The binder, a 126-residue nanobody (VHH), covers a patch of bacterial thioredoxin built mostly from loops, with some helix alongside. The surface mixes proline, methionine and other nonpolar residues with polar ones such as arginine and glutamine. All structures and binding effects described here are model predictions, not experimental findings.

Target sequence: MMLHTKLNHIESTQQYQELLSSGKKIAVVCGRMGPMCIPVYDVMDSLKTKYPDVEFMDMEFDAPVAAETIRRLPETRSFQGLPFTVYFRDGKVAAATSSIQNKQQVKEILDAKLK

Starting binder sequence: QVQLVESGGGLVQAGGSLRLSCAASGRTSSIRATGWFRQAQGKEREFVATILMRSGTTYYTNSVKGRFTISRDDATNTVYLQMNSLKPEDTAIYYCAAHARLRDPLSGLYIPEDYWGQGTQVTVSS

A model of the two together, with the target as the first chain:
Amino acid sequence: MMLHTKLNHIESTQQYQELLSSGKKIAVVCGRMGPMCIPVYDVMDSLKTKYPDVEFMDMEFDAPVAAETIRRLPETRSFQGLPFTVYFRDGKVAAATSSIQNKQQVKEILDAKLK
Amino acid sequence: QVQLVESGGGLVQAGGSLRLSCAASGRTSSIRATGWFRQAQGKEREFVATILMRSGTTYYTNSVKGRFTISRDDATNTVYLQMNSLKPEDTAIYYCAAHARLRDPLSGLYIPEDYWGQGTQVTVSS
């Protein structure tokens, strides 16, 4: 199932790998259409125009790509709630959070870690 | 494994107040967060408010900040949405939702689960 969001989707491991190797700054929200995830997708969509150099992507938590990628990261191993939000710079994890995040929390991470 | 039942919806004039209740039953200790969503006719379901069950930290969508308050009563496993200064734009079906962490007895791993209530209608007339 595809997430019903306004974000672009990562649907395959190849797409994920190509995105990470592109040299772009990336924020990936890995979740479901659940109550803790929906507000985070909305926050990311609201930030696209202020951070045009960041690729804001989602990924379905239950899809094979998530199990092969985001869910295997050392940075997400101990997470206890959705979504898993992972920020990449130059193909490396720059930050990761779990659970609901508001706009200010996300902006602080973008400014501190993806500048 | 968790059931959510909303109540408290109804018809109210603009400027009025209403309090919604979300009663949880079943494995309520597994609930990590409870929130409110709403869906107006012809629109997509949108986030309203969430409370984290351990810390009590709250989150609100911008259009309701200062007017709506989410709270909880742990003794009754109930989460409330106090809605003040209601506007016609607040008219919607309001859904309670919970995010839970359940222990899988076979693997010992925790798995996330989401639960949704059936909804309660709120109508704000001018």

Residues are numbered sequentially along each chain, not by an antibody scheme. Every swap is in the binder, and each mutant is compared with its parent, the best design up to that point.

## Mutant 1: Y110->W

Predicted binding of the target after Y110->W, in CDR3, improves. The tyrosine only grazes target Q80, whereas the tryptophan rests against it. The larger ring probably reaches far enough to offer the glutamine side chain a flat face. This mutant becomes the parent.

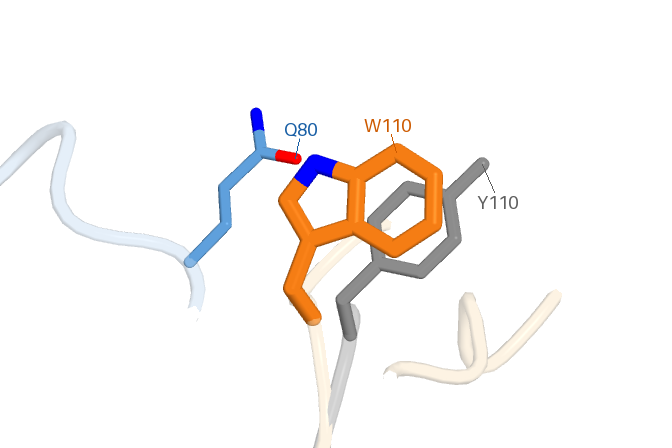
Y110->W beside target Q80, with the old side chain in gray, the new one in orange and the target in blue. Each close-up shows one of several predicted models, with close polar atoms joined by dashes; a bond that most other predictions lack is treated as absent in the text.

## Mutant 2: Y59->F

The Y59->F mutant, altered in CDR2, is predicted to behave much like the parent. Both rings lie against target I100, Q101 and N102, so the tyrosine hydroxyl appears to add little. The parent keeps Y59.

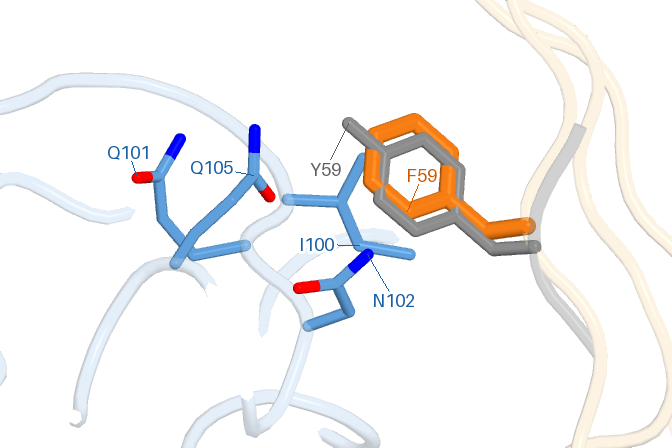
Y59->F with target I100, Q101, N102 and Q105.

## Mutant 3: H99->Y and P112->F

For H99->Y with P112->F, both in CDR3, modelled binding is on par with the parent's. Like the histidine, Y99 touches target M36 and L82 and hydrogen-bonds to the L82 backbone. F112 retains the proline's backbone hydrogen bond to target R32 and its contacts with F61 and L82, and adds Q80, G81 and F84.

Elsewhere, binder L52 replaces T50 against target M36, and binder R101 gains a hydrogen bond to the target Q80 backbone. The contacts do not explain why this broader interface brings no net gain. Neither swap is kept.

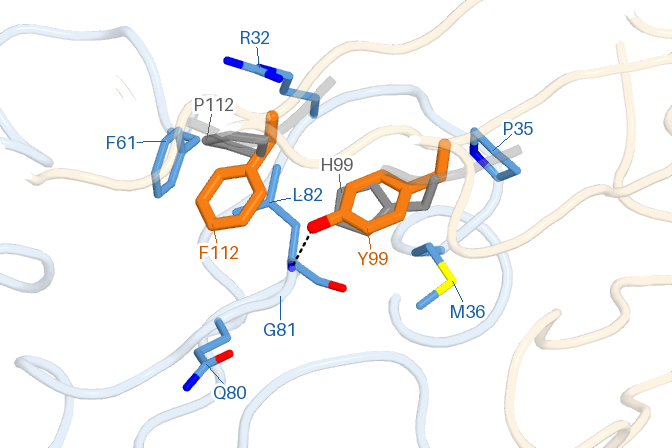
H99->Y and P112->F with target R32, P35, M36, F61, Q80, G81 and L82.

## Mutant 4: A33->R and P112->L

With A33->R in CDR1 and P112->L in CDR3, predicted affinity comes out far behind the parent's. In the parent, A33 sits against target M36, while P112 touches target F61 and L82 and bonds through its backbone to R32. The mutant cannot be placed reliably on the target, so its contacts are unknown. A long, charged arginine may fit poorly beside the methionine, but the two effects cannot be separated. Both swaps are dropped.

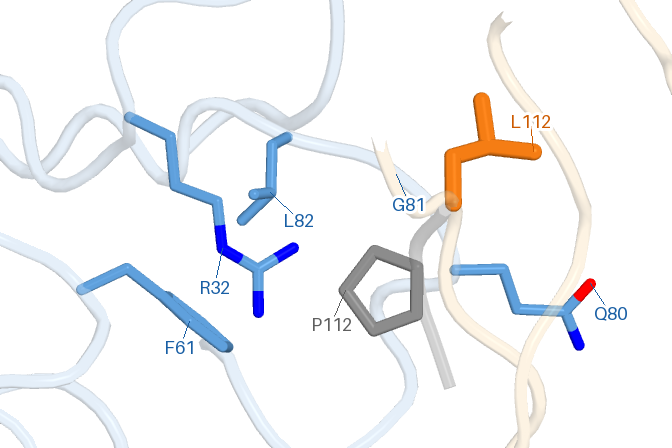
P112->L with target R32, F61, Q80, G81 and L82.

## Mutant 5: T50->I

After T50->I, in CDR2, computed binding improves. The threonine touches target M36 and I100, and the isoleucine reaches P35 as well. All three are nonpolar, so exchanging a hydroxyl for a little more hydrocarbon plausibly gives a better fit. Binder L52 also gains contact with target M36, binder D114 with target G34, and binder W116 with target I38. This mutant becomes the parent.

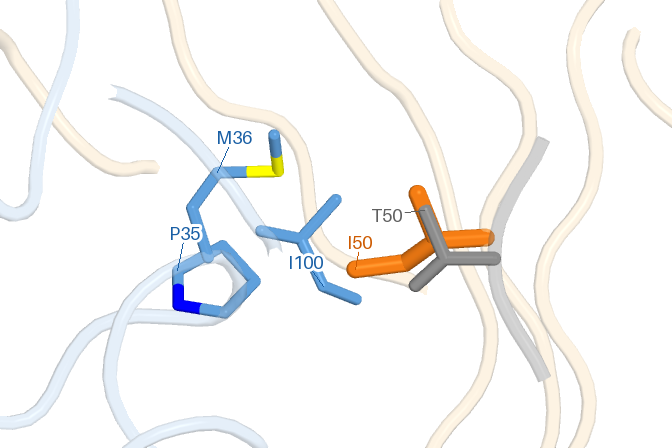
T50->I with target P35, M36 and I100.

## Mutant 6: I50->S and L52->D

The mutant carrying I50->S and L52->D, both in CDR2, is predicted to be a severely compromised binder. S50 gives up target P35 and M36 and only brushes I100. D52 loses the leucine's contact with M36 and finds no lasting partner. Binder D114 and W116 also leave target G34 and I38. Polar and charged groups seem ill suited to this nonpolar patch, although the share of each swap is unknown. The parent stands.

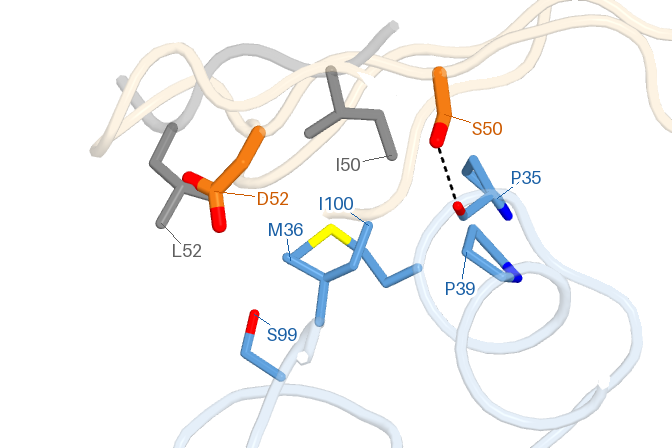
I50->S and L52->D with target P35, M36, P39, S99 and I100.

## Mutant 7: L52->P and D114->E

With L52->P in CDR2 and D114->E in CDR3, expected binding is weaker than the parent's. The longer glutamate forms a salt bridge with target R32 and stays on P35, but loses G34. P52 leaves target M36 and scarcely meets I100, and binder F47 and I50 both lose I100. Proline may distort the CDR2 backbone at a cost that the salt bridge cannot cover, though neither swap is tested alone. Neither is kept.

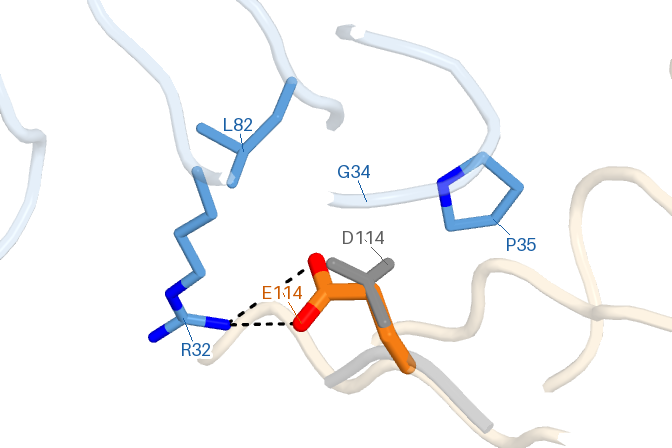
D114->E with target R32, G34, P35 and L82.

## Mutant 8: Y59->P

The modelled affinity of the Y59->P mutant falls behind the parent's. Of the tyrosine's target partners, I100, Q101 and N102, proline retains only I100. Binder L52 also takes over from I50 against that residue. Proline is probably too short to cover this loop, and it may strain the binder's backbone too. Y59 stays.

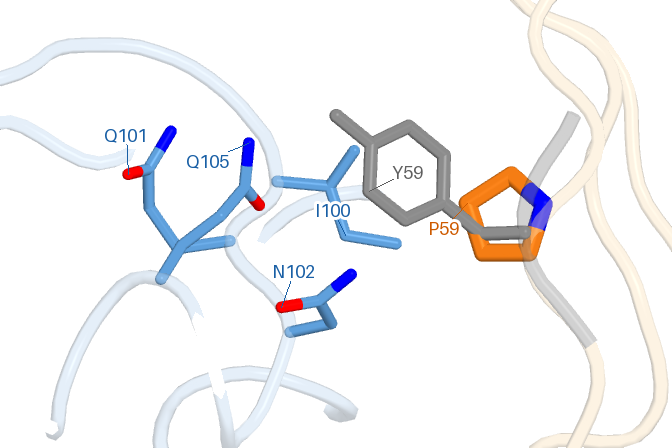
Y59->P with target I100, Q101, N102 and Q105.

## Mutant 9: I50->W

Predicted binding after I50->W deteriorates sharply. Tryptophan touches the same target residues as isoleucine: P35, M36 and I100. However, binder L52, D114 and W116 lose target M36, G34 and I38, respectively. The bulky ring may prop the two surfaces apart, which suggests that size matters here as well as nonpolar character. I50 stays.

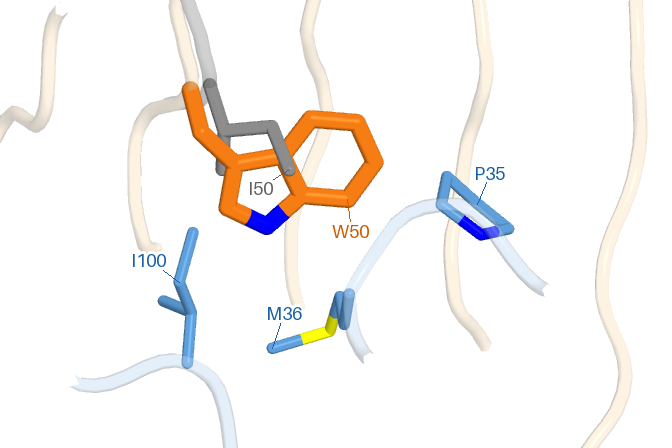
I50->W with target P35, M36 and I100.

## Mutant 10: Y59->F

Y59->F, now made in a parent carrying I50, yields a binder computed to be about equivalent to that parent. Phenylalanine again preserves the contacts with target I100, Q101 and N102, supporting the view that the ring matters more than the hydroxyl. The swap is not adopted.

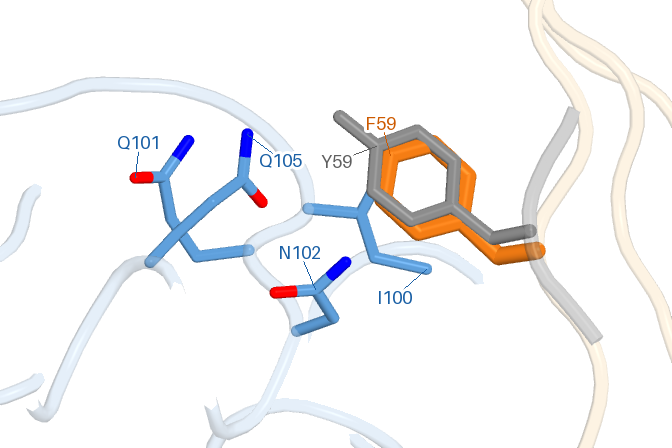
Y59->F with target I100, Q101, N102 and Q105.

## Mutant 11: I50->V and R101->L

For I50->V in CDR2 with R101->L in CDR3, predicted binding is about level with the parent's. The shorter valine keeps target I100 but loses P35 and M36. L101 still lies against target Q80, without the arginine's hydrogen bond. Binder D114 leaves target G34, while framework residue E44 of the binder gains a hydrogen bond to target H4. The contacts do not make clear why the losses cost so little. The parent is unchanged.

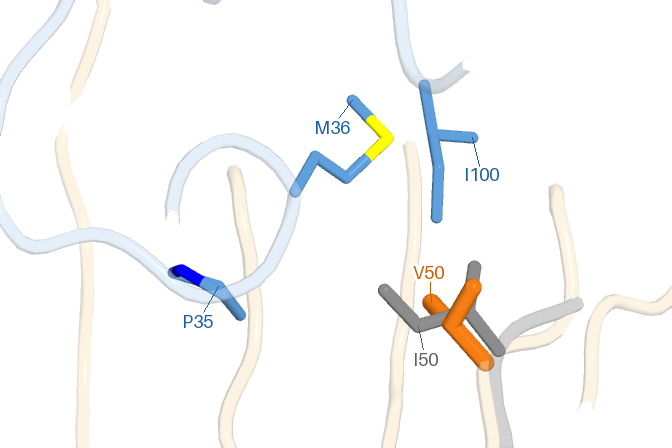
I50->V with target P35, M36 and I100.

## Mutant 12: L52->G and Y59->L

With L52->G and Y59->L, both in CDR2, computed affinity trails the parent's by a wide margin. Glycine has no side chain to lay on target M36 and makes only glancing contact with I100. L59 keeps target I100 and N102 but trades Q101 for P39.

Binder T57 and P112 pick up packing against target I100 and R32, while binder F47, D114 and W116 lose target I100, G34 and I38. A more flexible CDR2 and the missing ring could both contribute. Both swaps are dropped.

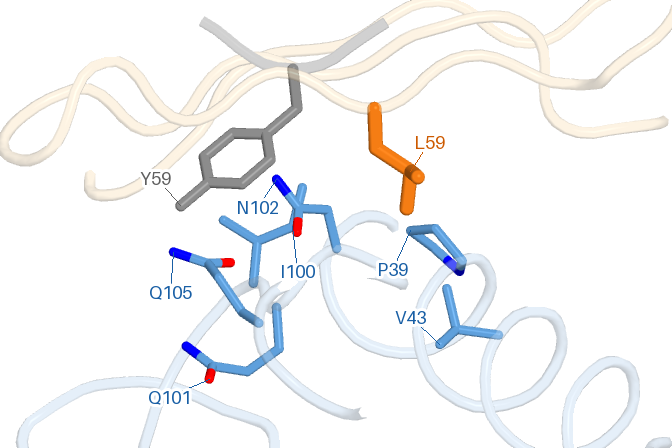
Y59->L with target P39, V43, I100, Q101, N102 and Q105.

## Mutant 13: A98->F

Modelled binding after A98->F, in CDR3, deteriorates greatly. Alanine is only marginally in touch with target P35, and phenylalanine adds no contact. Binder I50 loses target P35, and binder L52 loses M36. The ring probably disturbs the binder's own packing and shifts nearby residues. A98 stays.

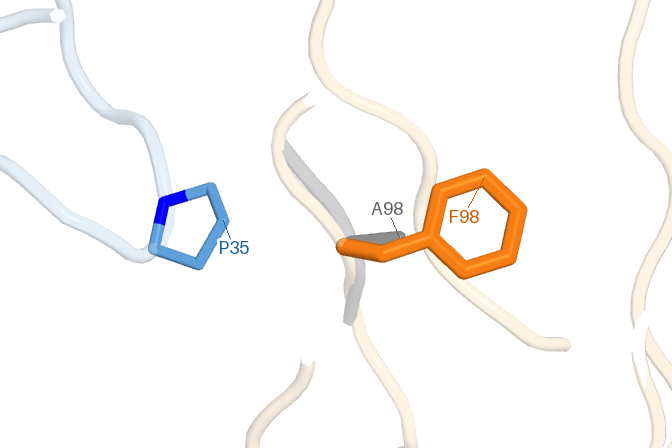
A98->F beside target P35.

## Mutant 14: P112->F and D114->E

The mutant combining P112->F and D114->E, both in CDR3, is predicted to be an improved binder. F112 keeps the backbone hydrogen bond to target R32 and extends its contacts from F61 and L82 to Q80, G81 and F84, a partly aromatic site that should suit a phenyl ring. E114 reaches target R32 to form a salt bridge while holding both G34 and P35. Binder R101 gains a hydrogen bond to the target Q80 backbone, and binder L52 leaves target M36.

Each swap appeared earlier with a different partner and without a predicted gain, so the credit belongs to the pair. This mutant becomes the parent.

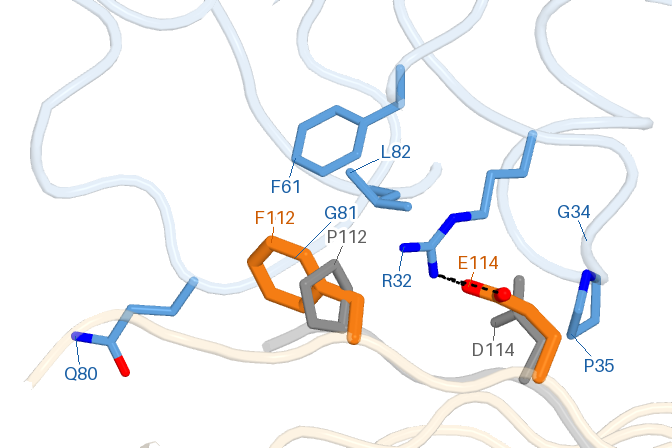
P112->F and D114->E with target R32, G34, P35, F61, Q80, G81 and L82.

## Mutant 15: A97->Y and E113->Y

With A97->Y and E113->Y, both in CDR3, expected binding is much weaker than the parent's. Y97 adds target M36 to the alanine's contact with P35. E113 only skims target R32, and Y113 has no consistent contact.

The binder's own R32 now touches and hydrogen-bonds to target Q80, and binder L52 meets target S99. Meanwhile, binder F37 and I50 lose target I38 and P35, and binder R101 loses its bond to the Q80 backbone. Crowding near P35 may shift the pose, though the lost charge at 113 could also matter. Neither swap is kept.

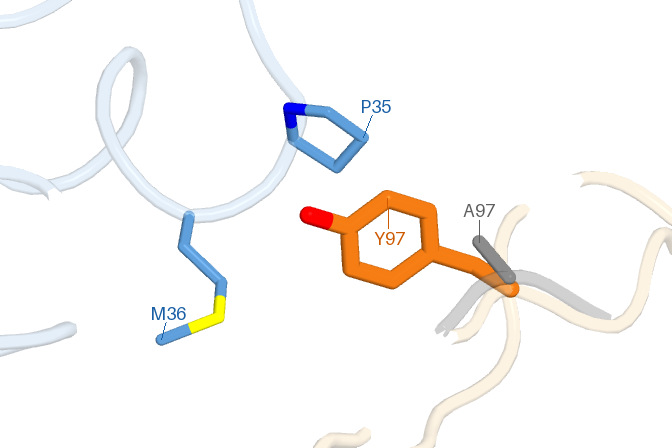
A97->Y with target P35 and M36, with the old binder laid onto the new pose.

## Mutant 16: H99->Y and F112->E

Predicted affinity for H99->Y with F112->E comes out behind the parent's. Y99 keeps target M36 and L82, and adds G81 and a hydrogen bond to the L82 backbone. E112 retains its backbone bond to target R32 and lies against R32 and L82, but gives up F61, Q80, G81 and F84.

Binder W110 leaves target Q80, binder R101 loses a hydrogen bond to it, and binder L52 replaces I50 on target M36. A carboxylate in the ring's largely nonpolar site is the likelier cause, although it is not tested alone. The parent stands.

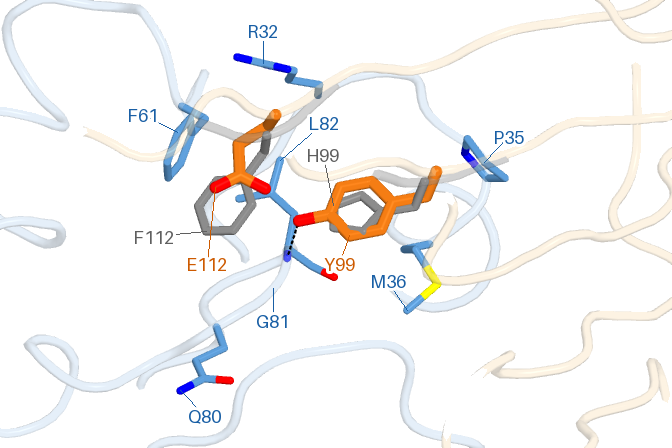
H99->Y and F112->E with target R32, P35, M36, F61, Q80, G81 and L82.

## Mutant 17: E114->L

Computed binding after E114->L deteriorates markedly. The glutamate pairs with target R32 and rests on G34 and P35, whereas the mutant yields no dependable model of the complex. Leucine cannot form a salt bridge, so an acidic group is probably important beside this arginine. E114 stays.

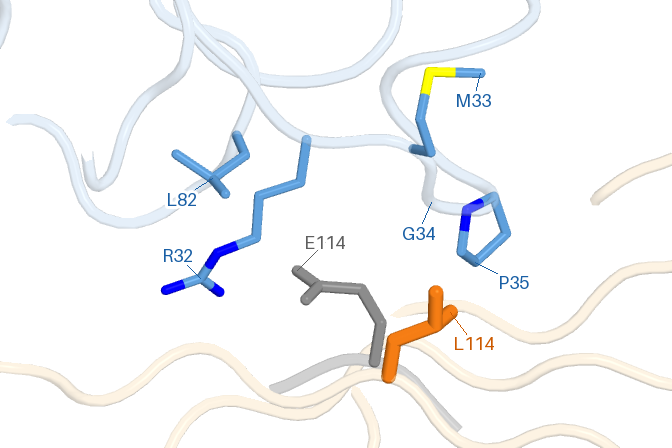
E114->L with target R32, M33, G34, P35 and L82.

## The resulting design and its interface

The best design overall is mutant 14, which carries T50->I, Y110->W, P112->F and D114->E. It is predicted to bind far better than the starting nanobody, and its interface is modelled with confidence.

Its sequence: QVQLVESGGGLVQAGGSLRLSCAASGRTSSIRATGWFRQAQGKEREFVAIILMRSGTTYYTNSVKGRFTISRDDATNTVYLQMNSLKPEDTAIYYCAAHARLRDPLSGLWIFEEYWGQGTQVTVSS

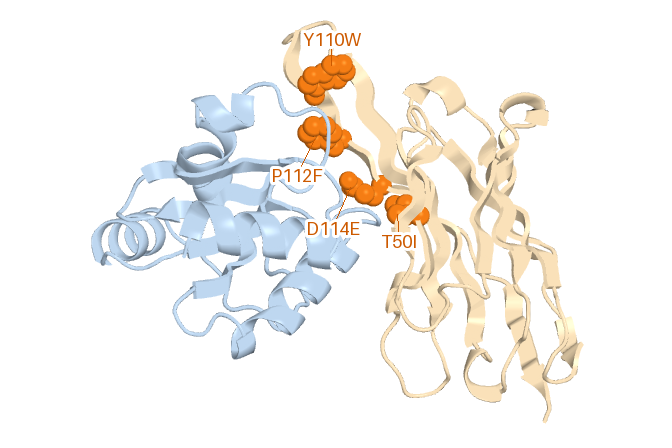
The whole final complex, with the target in pale blue, the binder in pale orange and the side chains that differ from the start as orange spheres.

The predictions favor close nonpolar cover over target P35, M36, I38 and P39, supplied by binder A33, I50 and A97 and framework residues F37, F47 and W116. Position 50 does best with a medium, branched hydrocarbon side chain. Against target I100 and N102, position 59 is well served by either tyrosine or phenylalanine.

In CDR3, the predictions favor tryptophan at 110 against target Q80, and phenylalanine at 112 against target F61, L82 and F84 together with glutamate at 114 beside target R32. Binder H99 covers target M36 and L82, and binder R101 hydrogen-bonds to target Q80, though each was replaced in a double mutant with little predicted change.

The predictions argue against bulky rings at binder positions 50 and 98, proline at 59 and leucine in place of the acid at 114. Less firmly, because the swaps came in pairs, they disfavor large residues at 33 and 97, serine at 50, an acid at 112, and aspartate, proline or glycine at 52.